# Redesigning a nanobody against coral suppressor of cytokine signaling 2

The target is suppressor of cytokine signaling 2 from Scleractinia, possibly a single domain of it: MSTKPSQSSLQRGSYLDKVLETLKTSGFYWGTLNANQSKALLIKKKPGSFLIRASSDPKHLFTLSLRTELGVTNIRIVMCDGKFSLDQNNGTSAHAGGNQQGSPKFDCVVKLVFYYILLSKRRNNRQKSSYAGTRDKVAHLSLTSPLYKEVSSLKHLCRRTLNRQLIGESVHRLPVPSKLKVYLRSYQYPV

The starting nanobody, numbered sequentially like the target, is: QVQLVESGGGLVQPGGSLRLSCAASGFSIKNNDMSWVRQAPGEGFEWVSSIDTEGVTSDGDSAKGRFTTSRDDAKNTLYLQMSNLQPEDTGVYYCATLELLSGGLLRISWGQGTQVTVSS

Modelled complex:
Amino acid sequence: MSTKPSQSSLQRGSYLDKVLETLKTSGFYWGTLNANQSKALLIKKKPGSFLIRASSDPKHLFTLSLRTELGVTNIRIVMCDGKFSLDQNNGTSAHAGGNQQGSPKFDCVVKLVFYYILLSKRRNNRQKSSYAGTRDKVAHLSLTSPLYKEVSSLKHLCRRTLNRQLIGESVHRLPVPSKLKVYLRSYQYPV
Amino acid sequence: QVQLVESGGGLVQPGGSLRLSCAASGFSIKNNDMSWVRQAPGEGFEWVSSIDTEGVTSDGDSAKGRFTTSRDDAKNTLYLQMSNLQPEDTGVYYCATLELLSGGLLRISWGQGTQVTVSS
């Protein structure tokens, strides 16, 4: 009868709230935007343009919607043990063979997005994508241009710009007031 | 083994119609976005249309208003209904699927194609 929430249940709720808050701060979370609406926005953009939205699939919280050379595609974001990864098994493929070690996992959706942006940049800086065979083409996932829902505040734009310059975790060494350090630490991504 | 086999192409007069099919085997299309692309002689590939796992279609400029893409996940088959065909639509039509691989790689797989020829 007496049912206080467990401490792990409360921590889980707080954790997911922080994940969502960081995602909202990114500016590329479009909330309950549906698949038709995301297509309408993204089809007008270059390949590599993307957004994050709430998933219409009840098994997933979030979906990455992406403009590719072949139109708009949707990749589900899987949550397992409090960590997020791209759903590497979009379809049952005989080629895949159960690759359970493949997809990296992150404790934050924005961190996941940034990881794939960096991979896209590495490919562009080193060489072109490779082709695997006569009826296959293998290329890097191209995440290049977030589609921002609104113009970010000047304060947040400055934070993103500073994050581009800081190459890692240097915030606490900055000669700035503690209040500003807290603000800078609350979102440490350049996107 | 994973295969995509296109069929339904042929010779047709301008203004005519064709229905292309793409039978998939060795995997289920229900969890994949599916696309039609085409290649005219001496040209690169052109994206024609796509349909996602939720049934939402996206059309390339050349297909808008004339072509309808549909999927039957129970039959593991993709369709392209083409109408008002013109000589510019001549080419090999390929069914393609997009698969996310580990390491941030995308595999695009396609079949051998079906020839569509529009001539008077």
């Amino acid at each position: 009868m007496s049912t206080k929430p467990s401490q792990s249940s409360l921590q889980r709720g707080s954790y997911l709230d922080k994940v969502l808050e960081t995602l909202k701060t990114s500016g590329f979370y479009w909330g309950t935007l549906n698949a038709n609406q995301s297509k309408a926005l993204l089809i007008k953009k270059k390949p590599g343009s993307f957004l994050i939205r709430a998933s219409s699939d009840p098994k997933h919280l979030f979906t990455l919607s992406l403009r590719t050379e072949l139109g708009v595609t949707n990749i589900r974001i899987v949550m397992c043990d409090g960590k997020f990864s791209l759903d590497q098994n979009n379809g049952t493929s005989a080629h895949a063979g159960g690759n359970q070690q493949g997809s990296p996992k992150f404790d934050c959706v924005v961190k996941l997005v940034f990881y794939y942006i960096l991979l896209s940049k590495r490919r562009n800086n080193r060489q072109k994508s490779s082709y695997a065979g006569t009826r296959d083409k293998v290329a890097h996932l191209s995440l290049t241009s977030p589609l921002y829902k609104e113009v970010s505040s000047l304060k947040h734009l400055c934070r993103r710009t500073l994050n581009r310059q800081l190459i890692g975790e240097s915030v606490h060494r900055l000669p700035v007031p503690s209040k500003l350090k807290v603000y800078l630490r609350s979102y440490q991504y350049p996107v | 083994q994973v295969q995509l086999v296109e069929s339904g192409g042929g010779l047709v007069q301008p203004g005519g119609s064709l229905r292309l099919s793409c039978a998939a085997s060795g995997f289920s299309i229900k969890n994949n976005d599916m696309s039609w692309v085409r290649q005219a002689p001496g040209e690169g590939f052109e994206w024609v249309s796509s349909i996602d796992t939720e049934g939402v279609t996206s059309d390339g400029d050349s297909a808008k208003g004339r072509f309808t893409t549909s999927r039957d996940d129970a039959k593991n088959t993709l369709y392209l209904q083409m109408s008002n065909l013109q000589p510019e639509d001549t080419g090999v039509y390929y069914c393609a699927t997009l698969e996310l691989l580990s390491g941030g790689l995308l595999r695009i797989s396609w079949g051998q194609g079906t020839q569509v020829t529009v001539s008077s």

All structures and outcomes described here are model predictions, and none is an experimental measurement.

1. The first variant makes the replacements D52->M + S109->T in the binder. D52, in CDR2, hydrogen bonds to target N74, and S109, in CDR3, to target D136. The variant ranks worse than the starting design and is dropped. Its binding mode is uncertain. Methionine is a poor substitute for a hydrogen-bonding carboxylate, but either replacement could be responsible.

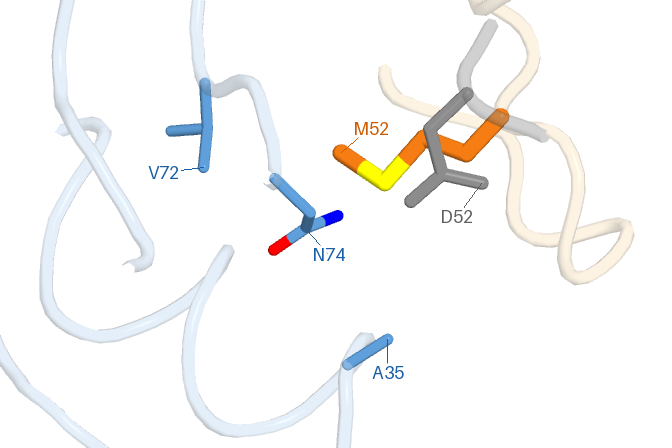
The D52->M site near target A35, V72 and N74, with the old side chain in gray, the new one in orange and target residues in blue. These views use one predicted model apiece and draw its polar contacts as dashes; only those that persist from model to model count as bonds in the text.

2. R107->L alters a CDR3 arginine that hydrogen bonds to target H95 and lies against target D136 and V138. Predicted affinity decreases sharply. No reliable complex emerges, so the cause can only be inferred: leucine lacks the reach and positive charge that may suit this partly acidic patch.

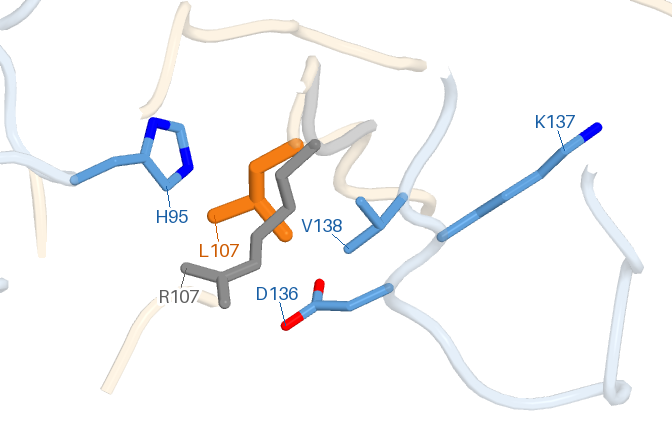
R107->L beside target H95, D136, K137 and V138.

3. S109->L revisits the binder serine that hydrogen bonds to target D136, this time alone. The replacement is predicted to be deleterious, and the binder's placement becomes unclear. Leucine is bulkier and has no hydroxyl. Threonine, tried in variant 1, also adds bulk, so space may be limited here.

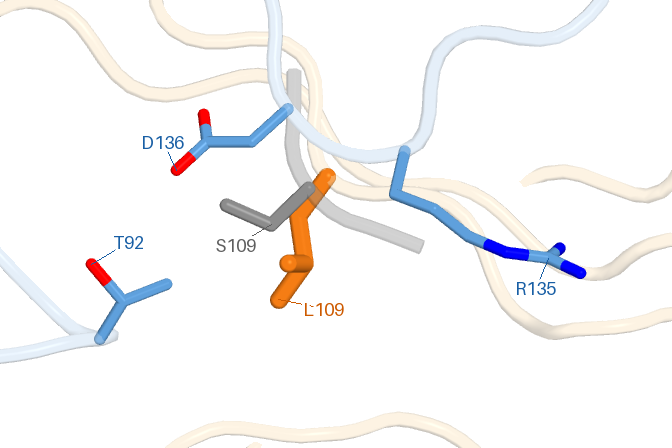
S109->L with target T92, R135 and D136.

4. G104->S adds a side chain to a CDR3 glycine whose backbone hydrogen bonds to that of target L141. This variant is predicted to bind worse, with no dependable geometry to inspect. Glycine allows backbone angles that other residues resist, and the loop may need that freedom.

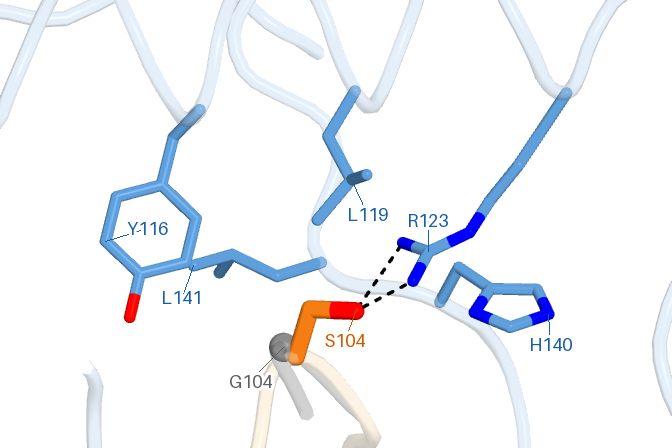
G104->S near target Y116, H140 and L141.

5. S28->T changes a CDR1 serine that has no consistent contact with the target. It is predicted to be neutral and is not kept. The threonine only grazes target T92, so its extra methyl group probably has little to act on.

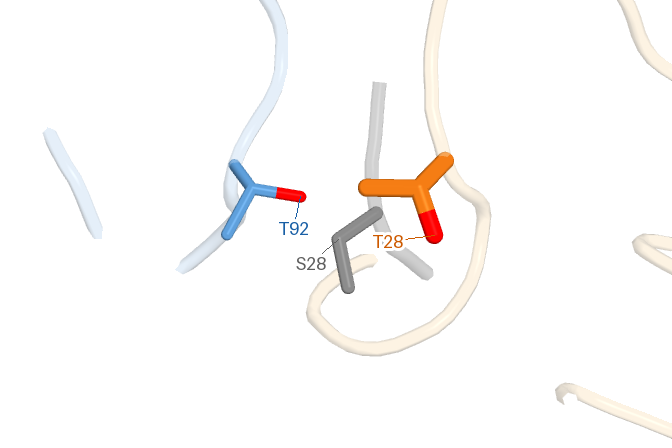
S28->T next to target T92.

6. S28->N + R107->H combines that peripheral CDR1 position with the binder arginine that meets target H95, D136 and V138. The modelled interaction gets weaker, and the complex is poorly defined. Histidine is shorter than arginine and mostly uncharged. Variant 2 makes the loss of R107 the likelier cause, though N28 is not tested alone.

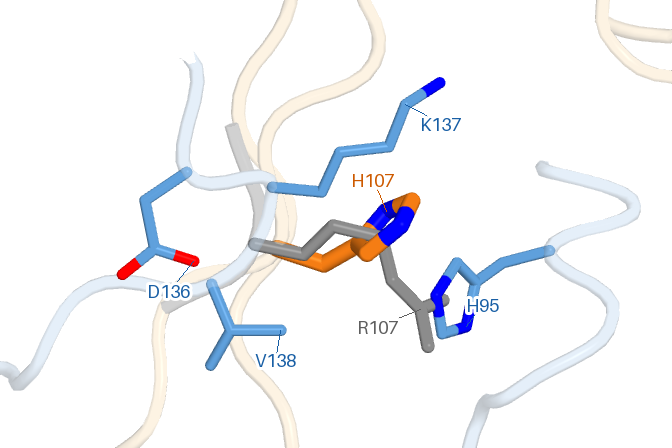
R107->H among target H95, D136, K137 and V138.

7. S102->D places an acid in CDR3, where the serine lightly brushes target Q88 and G102. The ranking is essentially unchanged, so the serine stays. The aspartate does hydrogen bond to target Q88, but that gain may only offset the cost of drawing a charged group away from water.

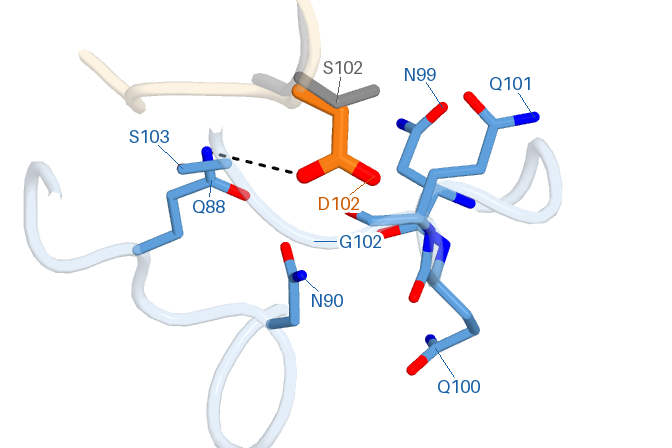
S102->D near target Q88, G102 and S103.

8. S35->P + I108->G replaces two binder residues that rest against target L70. I108, in CDR3, also contacts target K137 and shares backbone hydrogen bonding with it. The pair ranks worse, and the model cannot settle on a placement. Proline could distort the strand at the end of CDR1, while glycine could loosen CDR3, and their effects cannot be separated.

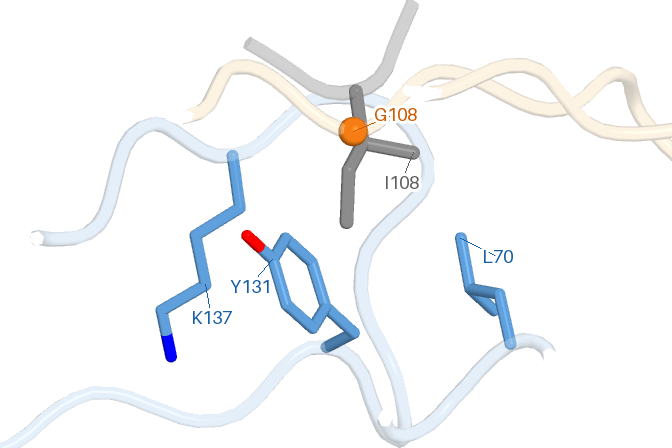
I108->G with target L70, Y131 and K137.

9. D33->A + I108->D removes the CDR1 aspartate that hydrogen bonds to target T73, along with the isoleucine beside target L70 and K137. Predicted affinity decreases, and no trustworthy structure results. Alanine may offer too little surface, or a negative charge may sit badly next to target L70. Neither replacement is isolated.

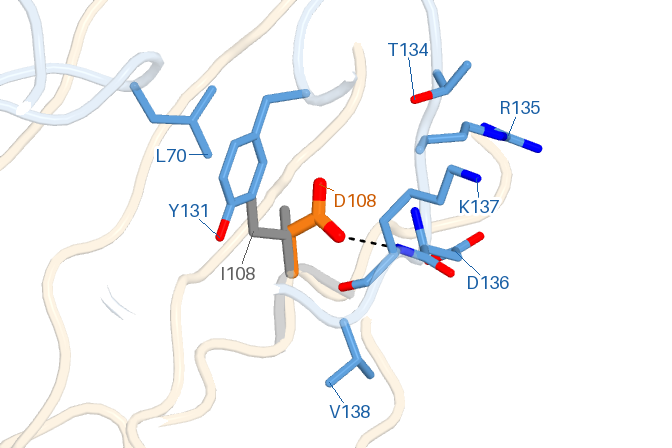
I108->D near target L70, Y131, D136 and K137.

10. F27->L shrinks a CDR1 phenylalanine that makes only faint contact with target T92. The variant is predicted to bind worse, in an uncertain orientation. So faint a contact does not explain the loss. An aromatic residue here often supports the CDR1 loop from within, which may be its role.

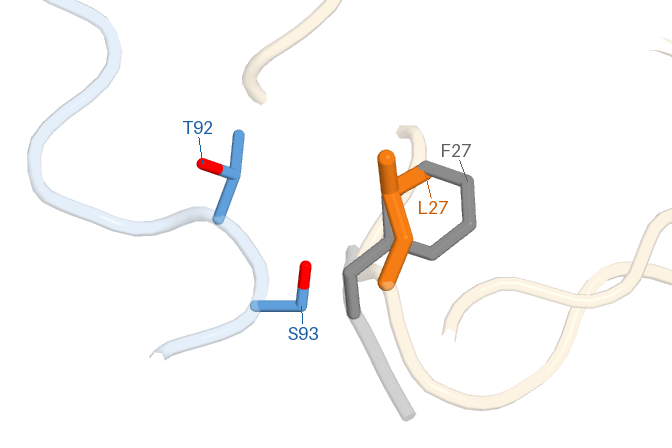
F27->L close to target T92 and S93.

11. V56->N + I108->S makes two nonpolar binder positions polar. V56, in CDR2, lies against target N36 and K39, and I108 against target L70 and K137. The modelled interaction gets stronger, and this becomes the best design so far. N56 keeps the contact with target N36, while S108 retains the backbone pairing with target K137 and adds a side-chain hydrogen bond to that backbone. Binder A96 and W110 now meet target L70, and binder L98 reaches target T68. The binder loses its D33 bond to target T73, its R107 contact with target H95 and its W110 contact with target K137. The interface seems to resettle around target L70, but neither replacement can take the credit alone.

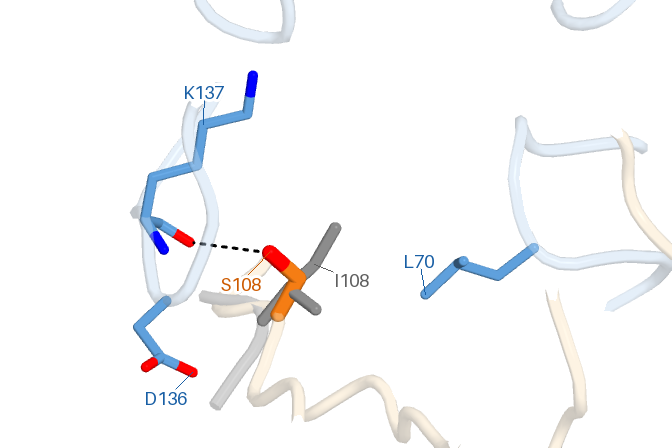
I108->S beside target L70, D136 and K137.

12. D33->L is made on this new background, where the binder's aspartate only skims target V72. It is predicted to be beneficial and is carried forward. The leucine nestles against target L70, G71, V72 and T73. Binder T57 gains a backbone hydrogen bond to target K39 and binder S58 meets target I43, while binder W110 leaves target L70. A sizeable nonpolar side chain probably suits this largely hydrophobic patch better than an unpaired charge.

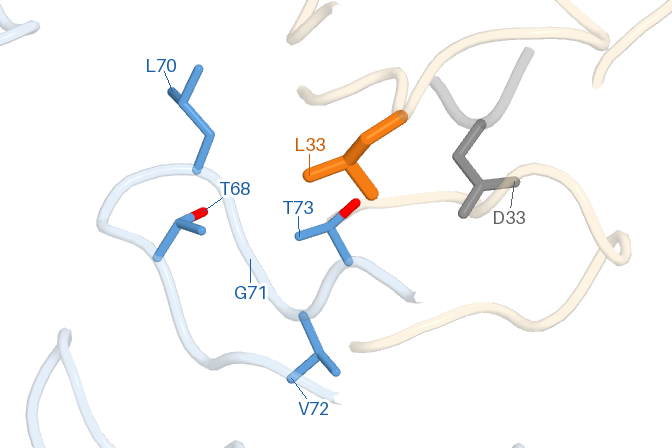
D33->L facing target T68, L70, G71, V72 and T73.

13. S108->K lengthens the binder residue whose backbone pairs with target K137. Predicted affinity holds steady against the best design so far, and S108 is retained. The lysine preserves the pairing and also leans on target L70. With such different side chains tolerated, the backbone interaction is probably what matters most here.

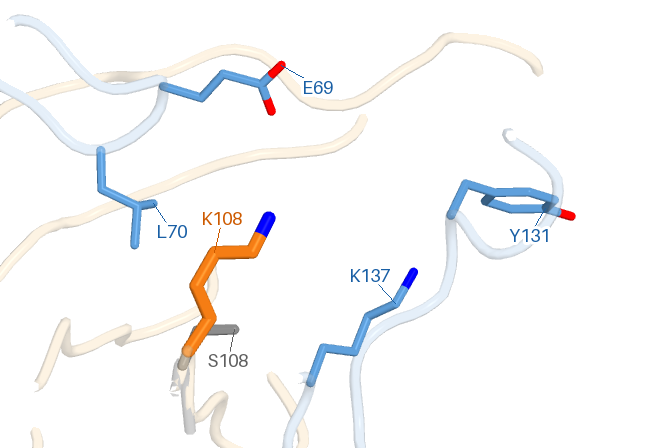
S108->K with target E69, L70, Y131 and K137.

14. L98->I swaps in an isomer for the CDR3 leucine that sits against target T68 and L70. The variant ranks worse and is set aside. Isoleucine touches the same residues, so the contacts do not account for the difference. Branching closer to the backbone may simply fit less comfortably.

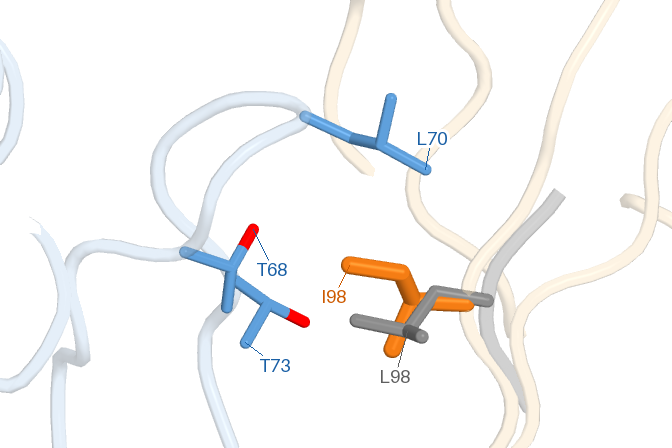
L98->I against target T68, L70 and T73.

15. S50->L replaces a CDR2 serine that hydrogen bonds to the backbone of target L70. The modelled interaction gets much weaker, and the binder has no well-defined position. Leucine cannot make that bond and probably crowds the target loop, even though the nearby surface is hydrophobic.

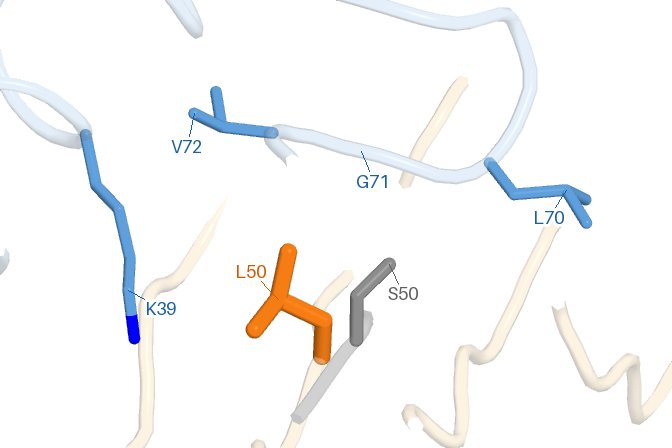
S50->L near target K39, L70, G71 and V72.

16. L101->A trims a CDR3 leucine that rests on target V138. This is predicted to be deleterious, so the leucine stays. Alanine loses that contact and only brushes target Q88, which suggests that a longer nonpolar side chain is needed to reach the valine.

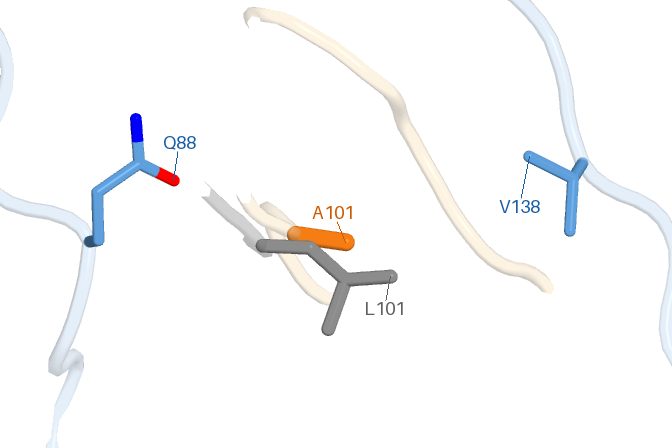
L101->A with target Q88 and V138.

17. L100->H changes the neighboring CDR3 leucine, which lies against target I75 and Q88. Predicted affinity increases over the best design so far, and the replacement is kept. Histidine preserves both contacts, hydrogen bonds to target T73, and meets target N89 through close contact and backbone pairing. Binder E99 also reaches target N89, and the backbone of binder S102 bonds to target Q88. A ring that can both pack and hydrogen bond seems well matched to this mixed surface.

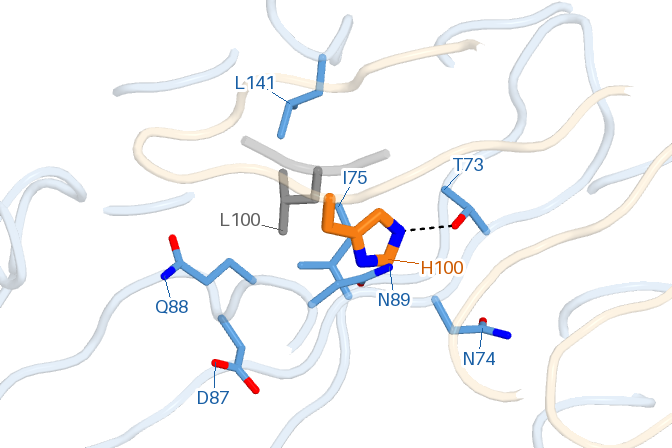
L100->H among target T73, I75, Q88 and N89.

The best design overall carries D33->L + V56->N + L100->H + I108->S. It ranks far better than the starting design, and its interface is predicted with confidence. Its sequence is: QVQLVESGGGLVQPGGSLRLSCAASGFSIKNNLMSWVRQAPGEGFEWVSSIDTEGNTSDGDSAKGRFTTSRDDAKNTLYLQMSNLQPEDTGVYYCATLEHLSGGLLRSSWGQGTQVTVSS

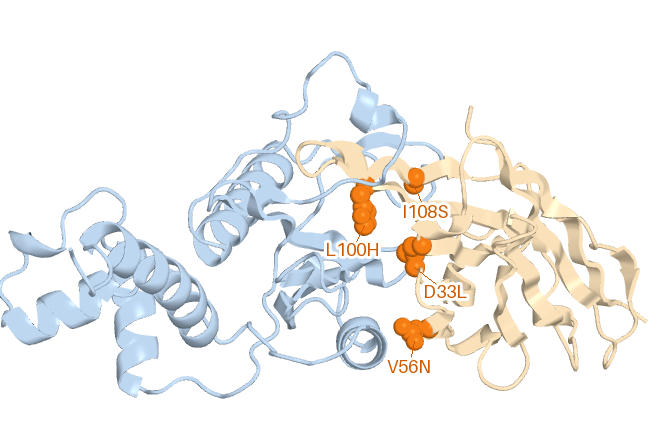
The whole final complex, with the target in pale blue, the binder in pale orange and the side chains that differ from the start as orange spheres.

The predictions favor a binder that surrounds the target loop at L70 with close-fitting, mostly nonpolar side chains. Binder L33, W47, A96 and L98 provide these, while S35 and W47 hydrogen bond to the loop's backbone. Leucine is preferred to aspartate at binder position 33 and to isoleucine at 98. Position 50 favors serine over leucine, although its hydrogen bond is not seen in the final model. Nearby, binder N56, T57 and S58 meet the target helix bearing N36, K39 and I43.

The predictions also favor pairing CDR3 with the target backbone from K137 to L141, through binder G104, L106 and S108. Glycine suits position 104, and either serine or lysine suits 108. Target V138 is best met by long side chains, leucine at binder position 101 and arginine at 107. Around target T73, I75, Q88 and N89, histidine at binder position 100 offers both bulk and hydrogen bonding.

The changes to avoid, on these predictions, are added bulk at binder positions 50, 104 and 109 and smaller side chains at 27, 101 and 107. Proline at 35, methionine at 52, alanine at 33, and glycine or aspartate at 108 remain suspect, though each appears only in a pair. Threonine at 28 and aspartate at 102 bring no predicted gain.